# Side-chain swaps in an antibody Fv against a Halodesulfovibrio helix-turn-helix protein

The target was an HTH cro/C1-type domain-containing protein from Halodesulfovibrio.

Target sequence: MATIAGRNRKPWAIREYLHGQGHTMASVAKEIGVSAVQVRKTIVGDDDSQRVLAALIELGCPRKVLSLPDSMKMKQAV

Starting Fv, numbered sequentially along each chain: VH: QVQLKESGPGLVAPSQSLSITCTVSGLSLSSSSSNWVRQPPGKGLEWLGMIGLDGETTYNSTLKSRLSISKDNSKSQIFLKMNSLQTIDDARYYCVRGGKGGHRFAYWGQGTLVTVSA VL: QAVVTQESALTTSPGETVTLTCRSSTGAITFLTSANWVQEKPDHLFTGLIGAFGKRVPGVPARFSGSLIGDKAALTITGAQTEDEAIYFCALTRNLIAVFGGGTKLTVL

Computed backbone of the complex, before any changes:
């Protein structure tokens, strides 16, 4: 079941980005200490794991394809 | 061989704008983010902002109102524009690219010195 | 408003293991935080060392490693060499915003 934010996530674009950077869902899962299933569910929009999404942001994945949940959106200058 | 070359004006009059161009050559890797960093004389590093491979920008919050970062992928060029320069903006300005594996600051240019003088 | 704090200076000897630390004034390092390490040598020669998840930039010697320990990021040099004498900066990043620490001058005697 897709989350509200996950409905607009673009899994194809995310996977293509990871491949171009030399990563797989399994390698990301290993780096951040979660299951590959959790990485896949987040990428396809069935979950909004902050750990997975933060890792994708830090790997440089374009934010427009991630469709971040409100809890992760950056506020204007503090 | 990855090379980053900053080209800037050297001297800028107070209250004028700064434009610096970073030309990237020798890079055969997939696109990665680009950052601008400056180092005032005798001081540490200050991150100015970045541009992602899709053109989305993120800026140092204290400088955001004066900064614009852009790029031209076809020319392999990254641009920094900063408005309303004052002497506190004296620094060596660096173009910095990320690398694979998530390093934001992997490859650095030699920097270009900018002095604000009357 | 974050201030990133590093030791101002450390001294080590060839062959010794030394650890440099980096912390944020606004709180503990979280899973949303990444640490990047950069080396500065004369004259303004900057090179990246360690990126997200403690990964070395290609070509960086294996004696350099990065970790997150409690509320700090750490750079460890296992078996320091004389050419490691340099200034080391950390940058803490979150949501793409980066803040550099003040730098640690490492002396190898």
């Amino acid at each position: 079941m897709a989350t509200i934010a996950g409905r607009n996530r673009k899994p194809w674009a995310i996977r293509e980005y990871l491949h171009g950077q030399g990563h797989t869902m399994a390698s990301v899962a290993k780096e951040i200490g979660v299951s590959a299933v959790q990485v896949r569910k987040t990428i396809v929009g069935d979950d909004d794991s902050q750990r997975v999404l933060a890792a994708l942001i830090e790997l440089g994945c374009p934010r427009k394809v991630l469709s971040l949940p409100d809890s992760m959106k950056m506020k204007q200058a503090v | 061989q990855v090379q980053l070359k900053e080209s800037g004006p050297g001297l800028v009059a107070p209250s004028q704008s700064l434009s610096i161009t970073c030309t990237v050559s020798g890079l055969s890797l997939s696109s990665s983010s680009s950052n601008w960093v400056r180092q005032p004389p005798g001081k540490g590093l200050e991150w100015l902002g970045m541009i992602g491979l899709d053109g989305e920008t993120t800026y140092n919050s204290t400088l955001k109102s004066r900064l614009s970062i852009s790029k031209d992928n076809s020319k392999s060029q990254i641009f920094l524009k900063m408005n309303s320069l004052q002497t506190i903006d004296d620094a060596r300005y660096y173009c910095v690219r990320g690398g694979k594996g998530g390093h934001r600051f992997a490859y650095w240019g030699q920097g270009t010195l900018v002095t604000v003088s009357a | 408003q974050a201030v990133v704090t590093q030791e101002s200076a450390l001294t080590t000897s060839p062959g010794e293991t030394v650890t440099l630390t980096c912390r944020s004034s606004t709180g503990a390092i979280t899973f949303l935080t990444s640490a990047n390490w950069v080396q500065e040598k004369p004259d303004h020669l900057f090179t990246g060392l360690i990126g997200a998840f403690g990964k070395r930039v290609p070509g960086v010697p294996a004696r350099f490693s990065g970790s997150l320990i409690g509320d700090k990021a750490a750079l460890t040099i296992t078996g320091a060499q004389t050419e490691d004498e340099a200034i080391y900066f950390c940058a803490l990043t979150r949501n793409l915003i980066a803040v550099f620490g003040g730098g640690t001058k490492l002396t190898v005697l």

All structures and binding effects reported here were predicted by computation, and none was measured.

## The VL loops and neighbouring VH positions

Predicted binding after swapping VH Ser30 to Thr, VL Phe31 to Trp and VL Phe53 to Ile was worse than that of the parent sequence. VL Phe31 had rested against target Gln50 and Arg51, and VL Phe53 against target Glu31, Ile32, Ala55 and Leu59. VH Ser30 had no stable contact. The mutant could not be placed reliably, and the parent was kept. Reshaping both aromatic contacts may have spoiled the fit.

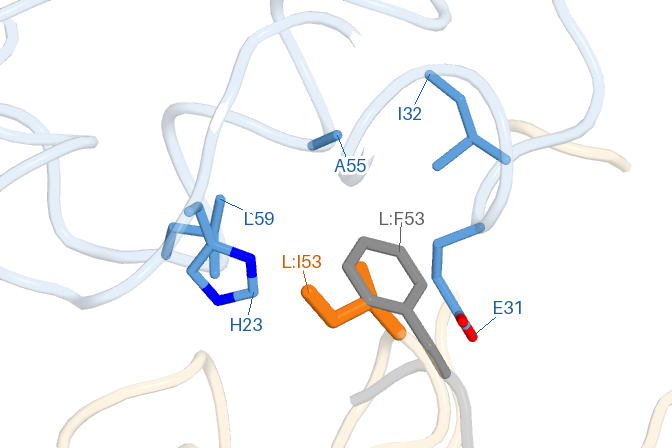
VL Phe53 to Ile near target Glu31, Ile32, Ala55 and Leu59, with the old side chain gray, the new one orange and target residues blue. The close-ups each come from a single predicted structure, whose polar contacts are dashed; the text goes by what most predictions agree on, which may be fewer bonds.

The mutant combining VH Gly101 to Glu with VL Leu96 to Ser, modelled with the target, appeared to be a weaker binder and was discarded. VH Gly101 had only grazed target His23 and Leu59, while VL Leu96 had lain against target Ile57. No dependable binding geometry emerged, so neither swap could be singled out.

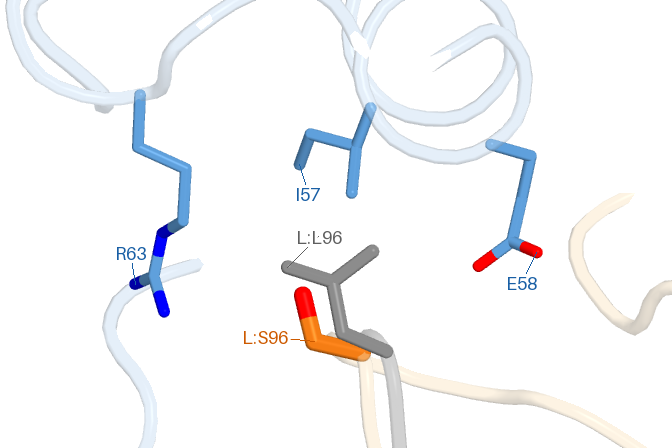
VL Leu96 to Ser, overlaid on the parent's pose, with target Ile57, Glu58 and Arg63.

With VL Thr33 to Ile introduced, binding was predicted to improve. The threonine had made no lasting contact, whereas the isoleucine packed against Val78, the target's last residue. Pairing these branched, nonpolar side chains probably buried additional hydrophobic surface. This mutant became the parent sequence.

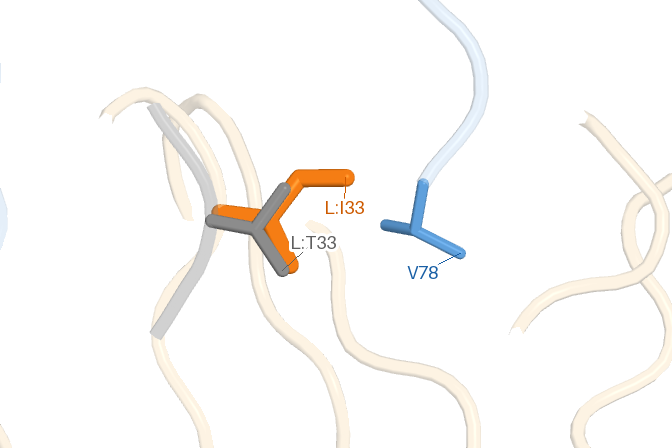
VL Thr33 to Ile beside target Val78.

## VH CDR2, VH CDR3 and the VL loops

Once VH Gly102 to Ile and VL Ser34 to Asp were introduced, the computed interaction weakened. VH Gly102 had sat at the edge of target Glu58 and Leu59, and VL Ser34 against Glu58. The mutant had no well-defined pose and was dropped. Isoleucine may have crowded the site, and aspartate may have repelled the target's glutamate.

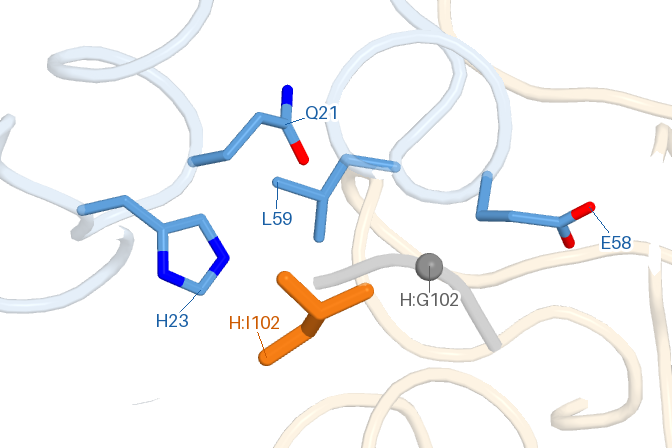
VH Gly102 to Ile with target Gln21, His23, Glu58 and Leu59.

Swapping VH Gly101 to Tyr and VL Phe31 to Val lowered predicted affinity, so the parent stood. The backbone of VH Gly101 had been hydrogen-bonded to target Gln21, and the VL Phe31 ring had covered target Gln50 and Arg51. Valine offers less surface there, a possible cause, although the mutant's placement was too uncertain to confirm it.

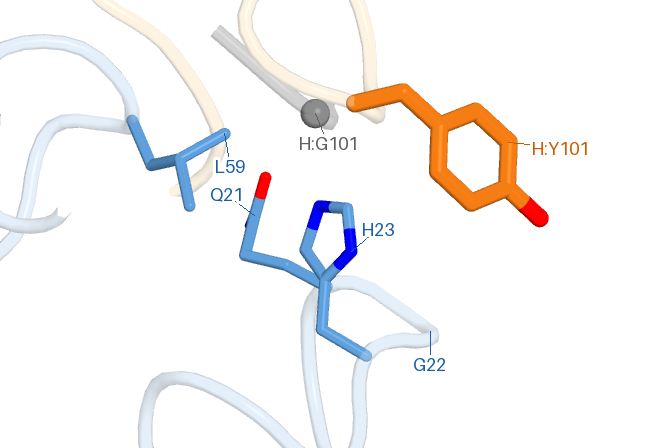
VH Gly101 to Tyr with target Gln21, Gly22, His23 and Leu59.

VH Asp54 to Asn with VL Arg94 to Val rendered the Fv a less potent predicted binder, and neither swap was retained. VH Asp54 had touched target Pro62. VL Arg94 had held the target's tail, hydrogen-bonding to Gln76 and the Ala77 backbone while lying along Gln76 and Val78. The mutant's contacts were unresolved, but a valine side chain cannot form such bonds.

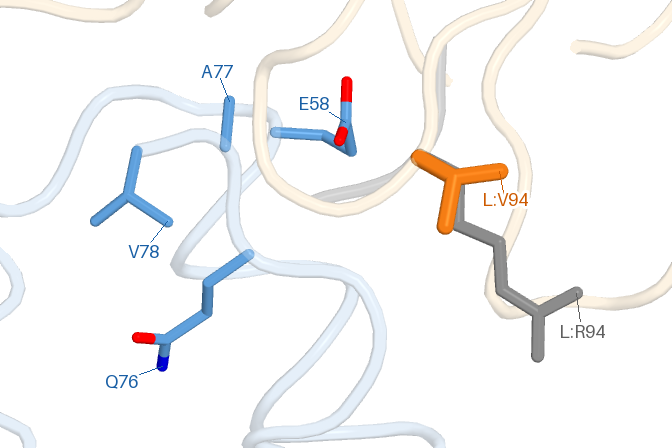
VL Arg94 to Val with target Glu58, Gln76, Ala77 and Val78.

Modelled binding after VH Gly102 to Glu and VL Ser34 to Gln was poorer than the parent's, which was again kept. Both positions had bordered target Glu58, and the mutant found no convincing pose. As with the earlier pair, both side chains grew, suggesting limited room at one or both sites.

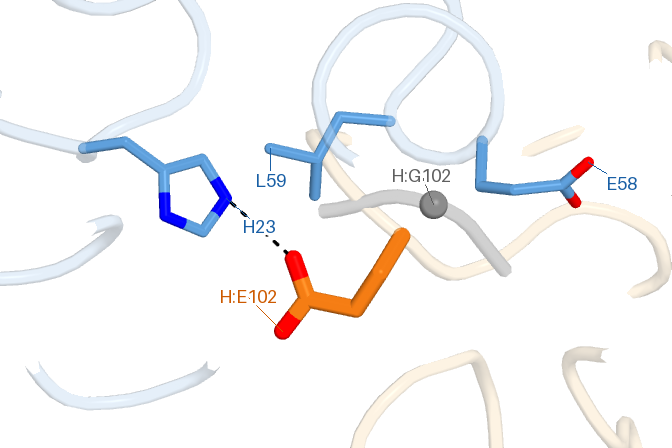
VH Gly102 to Glu with target His23, Glu58 and Leu59.

## The target loop around Arg63

The mutant carrying VH Glu56 to Trp and VL Leu96 to Asn appeared a far stronger binder in the modelled complex and became the parent sequence. VH Glu56 had only skimmed target Arg63 and Lys64, whereas the tryptophan packed against Arg63, a favorable pairing of an aromatic face with a cationic side chain. VL Asn96 traded leucine's packing on target Ile57 and Arg63 for a hydrogen bond to Arg63. The unchanged VH Asp54 also gained hydrogen bonds to the target backbone at Arg63 and Lys64. Together the swaps seemed to seat this loop more firmly.

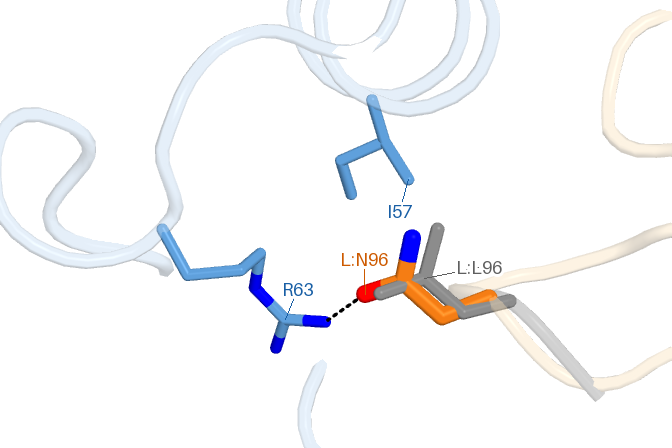
VL Leu96 to Asn with target Ile57 and Arg63.

When VH Ser32 to Asn, VH Trp56 to Glu and VL Asn96 to Gly were introduced, binding was predicted to weaken greatly, and the parent was retained. VH Asn32 reached target Gln21 with a hydrogen bond that serine had lacked, and the VL Asn95 backbone bonded to target Arg63. However, VH Glu56 and VL Gly96 scarcely met Arg63, and VH Asp54 lost its bonds to the target backbone. The looser hold on this loop probably outweighed the gains.

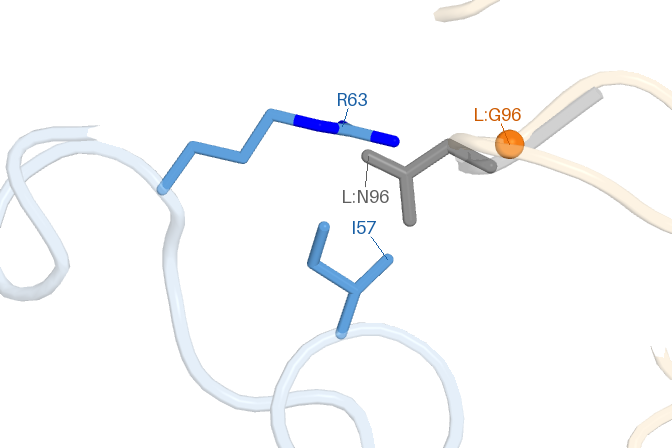
VL Asn96 to Gly with target Ile57 and Arg63.

## The target's helical surface

Once VH Gly101 to Lys and VL Leu32 to Tyr were introduced, the predicted interaction strengthened, and both were carried forward. VH Lys101 preserved the backbone hydrogen bond to target Gln21. VL Leu32 had only brushed target Gln50, Ala54 and Glu58, while tyrosine hydrogen-bonded to Gln50 and packed against Gln50 and Met72. A longer, hydroxyl-bearing ring plausibly suited this partly polar patch, though its effect was not isolated.

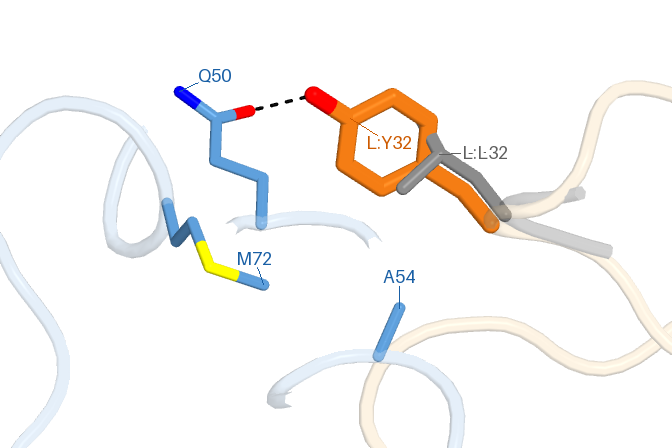
VL Leu32 to Tyr with target Gln50, Ala54 and Met72.

Swapping VL Phe53 to His and VL Gly54 to Leu sharply reduced computed affinity, leaving the parent in place. VL Phe53 had occupied the hydrophobic patch of target Ile32, Ala55 and Leu59, while VL Gly54 had no regular partner. The mutant could not be positioned with confidence, and either swap could have been responsible.

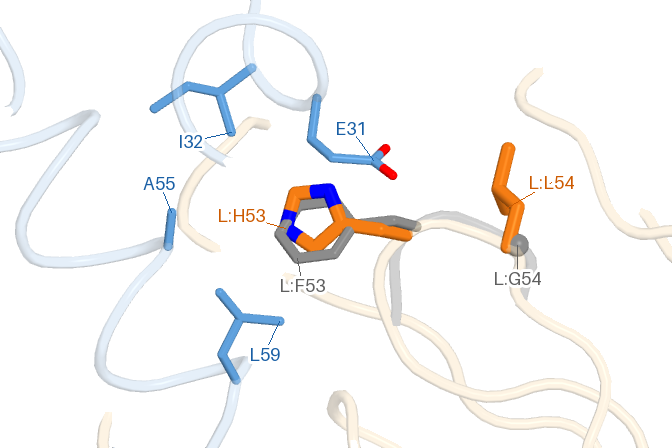
VL Phe53 to His and VL Gly54 to Leu, overlaid on the parent's pose, with target Glu31, Ile32, Ala55 and Leu59.

VL Phe53 to His alone rendered the Fv a much less potent predicted binder and was rejected. Again no reliable pose replaced the packing on target Ile32, Ala55 and Leu59, so this swap was sufficient for a large loss. The smaller, more polar ring was presumably a poor match for the aliphatic patch.

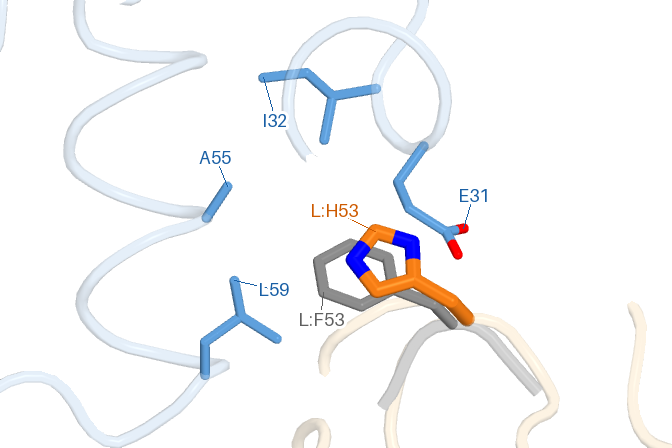
VL Phe53 to His, overlaid on the parent's pose, with target Glu31, Ile32, Ala55 and Leu59.

## The VH loops and adjoining VL positions

Predicted binding after VH Asp54 to Asn was far worse than the parent's, and the aspartate was kept. It had packed against target Pro62 and Lys64 and hydrogen-bonded to the backbone of Arg63 and Lys64. The mutant's pose was indeterminate. Asparagine has nearly the same shape, so the loss pointed to the carboxylate, which accepts hydrogen bonds well and complements this basic loop.

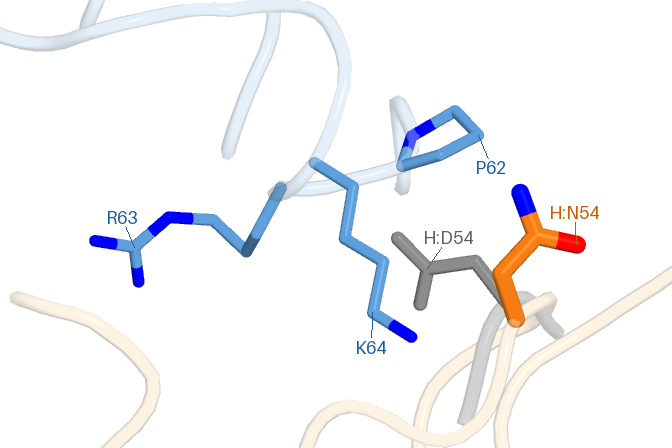
VH Asp54 to Asn, overlaid on the parent's pose, with target Pro62, Arg63 and Lys64.

The mutant with VH Ser32 to Asn, VH Gly98 to Ala and VL Ile97 to Val was modelled as a stronger binder and became the parent sequence. VH Asn32 again added a hydrogen bond to target Gln21, as did the VH Ser31 backbone, and VH Lys101 gained packing on target Gly22 and His23. VH position 98 still had no steady contact, VL position 97 remained marginal to target Val78, and VL Ala2 lost its contact with Val78. Closer engagement around Gln21 was a likely explanation, but no swap could be credited alone.

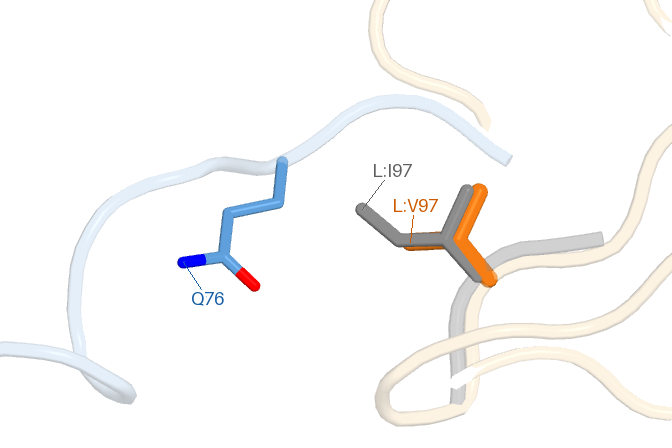
VL Ile97 to Val with target Gln76.

With VH Leu53 to Phe, VL Phe31 to Glu and VL Ser34 to Lys introduced, binding was expected to weaken markedly, and the mutant was set aside. VH Phe53 contacted target Tyr17 and Pro62 as leucine had. VL Glu31 formed a salt bridge with target Arg51 but gave up Gln50. VL Tyr32 also left Gln50, shifting to target Ile32 and Arg51. VL Lys34, despite its complementary charge, lost serine's hydrogen bond and packing with target Glu58. The salt bridge apparently did not compensate.

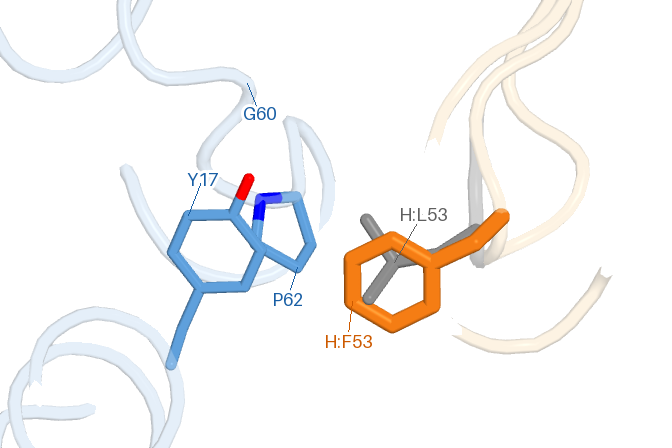
VH Leu53 to Phe with target Tyr17, Gly60 and Pro62.

Once VH Lys100 to Gln and VH Gly102 to Val were introduced, the computed interaction weakened greatly, and the parent was kept. VH Val102 packed on target Leu59, which glycine had only grazed, but VH Gln100 lost most of lysine's contact with target Gln21. The VH Ser31 and Asn32 hydrogen bonds to Gln21 disappeared, along with VH Lys101 packing there. Either swap may have displaced the VH loops from that residue.

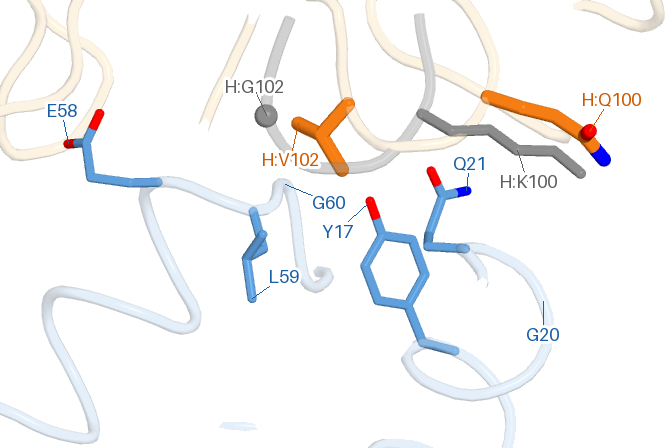
VH Gly102 to Val and VH Lys100 to Gln with target Tyr17, Gly20, Gln21, Glu58, Leu59 and Gly60.

## The complete interface

The best design was predicted to bind far better than the starting Fv, with a confidently modelled interface. In VH it carried Ser32 to Asn, Glu56 to Trp, Gly98 to Ala and Gly101 to Lys. In VL it carried Leu32 to Tyr, Thr33 to Ile, Leu96 to Asn and Ile97 to Val.

Final sequence: VH: QVQLKESGPGLVAPSQSLSITCTVSGLSLSSNSSNWVRQPPGKGLEWLGMIGLDGWTTYNSTLKSRLSISKDNSKSQIFLKMNSLQTIDDARYYCVRAGKKGHRFAYWGQGTLVTVSA VL: QAVVTQESALTTSPGETVTLTCRSSTGAITFYISANWVQEKPDHLFTGLIGAFGKRVPGVPARFSGSLIGDKAALTITGAQTEDEAIYFCALTRNNVAVFGGGTKLTVL

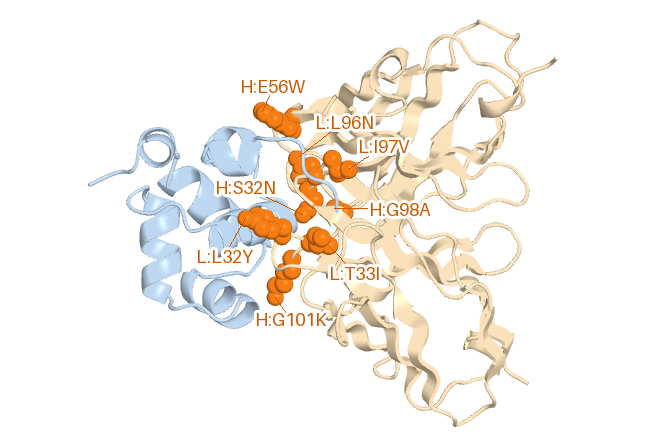
The final complex, with the target pale blue, the Fv pale orange and side chains that differ from the start as orange spheres.

The predictions favored a carboxylate at VH 54 against the target's Pro62 to Lys64 loop, with an aromatic at VH 56 and a small amide at VL 96 beside target Arg63. Target Gln21 was best served by hydrogen bonds from VH Ser31, Asn32 and Lys101, with packing from VH Lys100.

On the target's helices, the models favored a hydrophobic ring at VL 53 over Ile32, Ala55 and Leu59, aromatics at VL 31 and 32 around Gln50, and small hydroxyl side chains at VL 34 and 93 for Glu58. At the target's tail they favored a branched nonpolar residue at VL 33 against Val78, alongside the hydrogen-bonding VL Arg94.

The clearest swaps to avoid were VH Asp54 to Asn and VL Phe53 to His, each predicted to be very damaging alone. Every mutant that replaced VL Phe31 or enlarged VL Ser34 or VH Gly102 also fared worse, although always in combination with other swaps. New contacts did not raise predicted binding when the hold on target Gln21, Glu58 or Arg63 was loosened.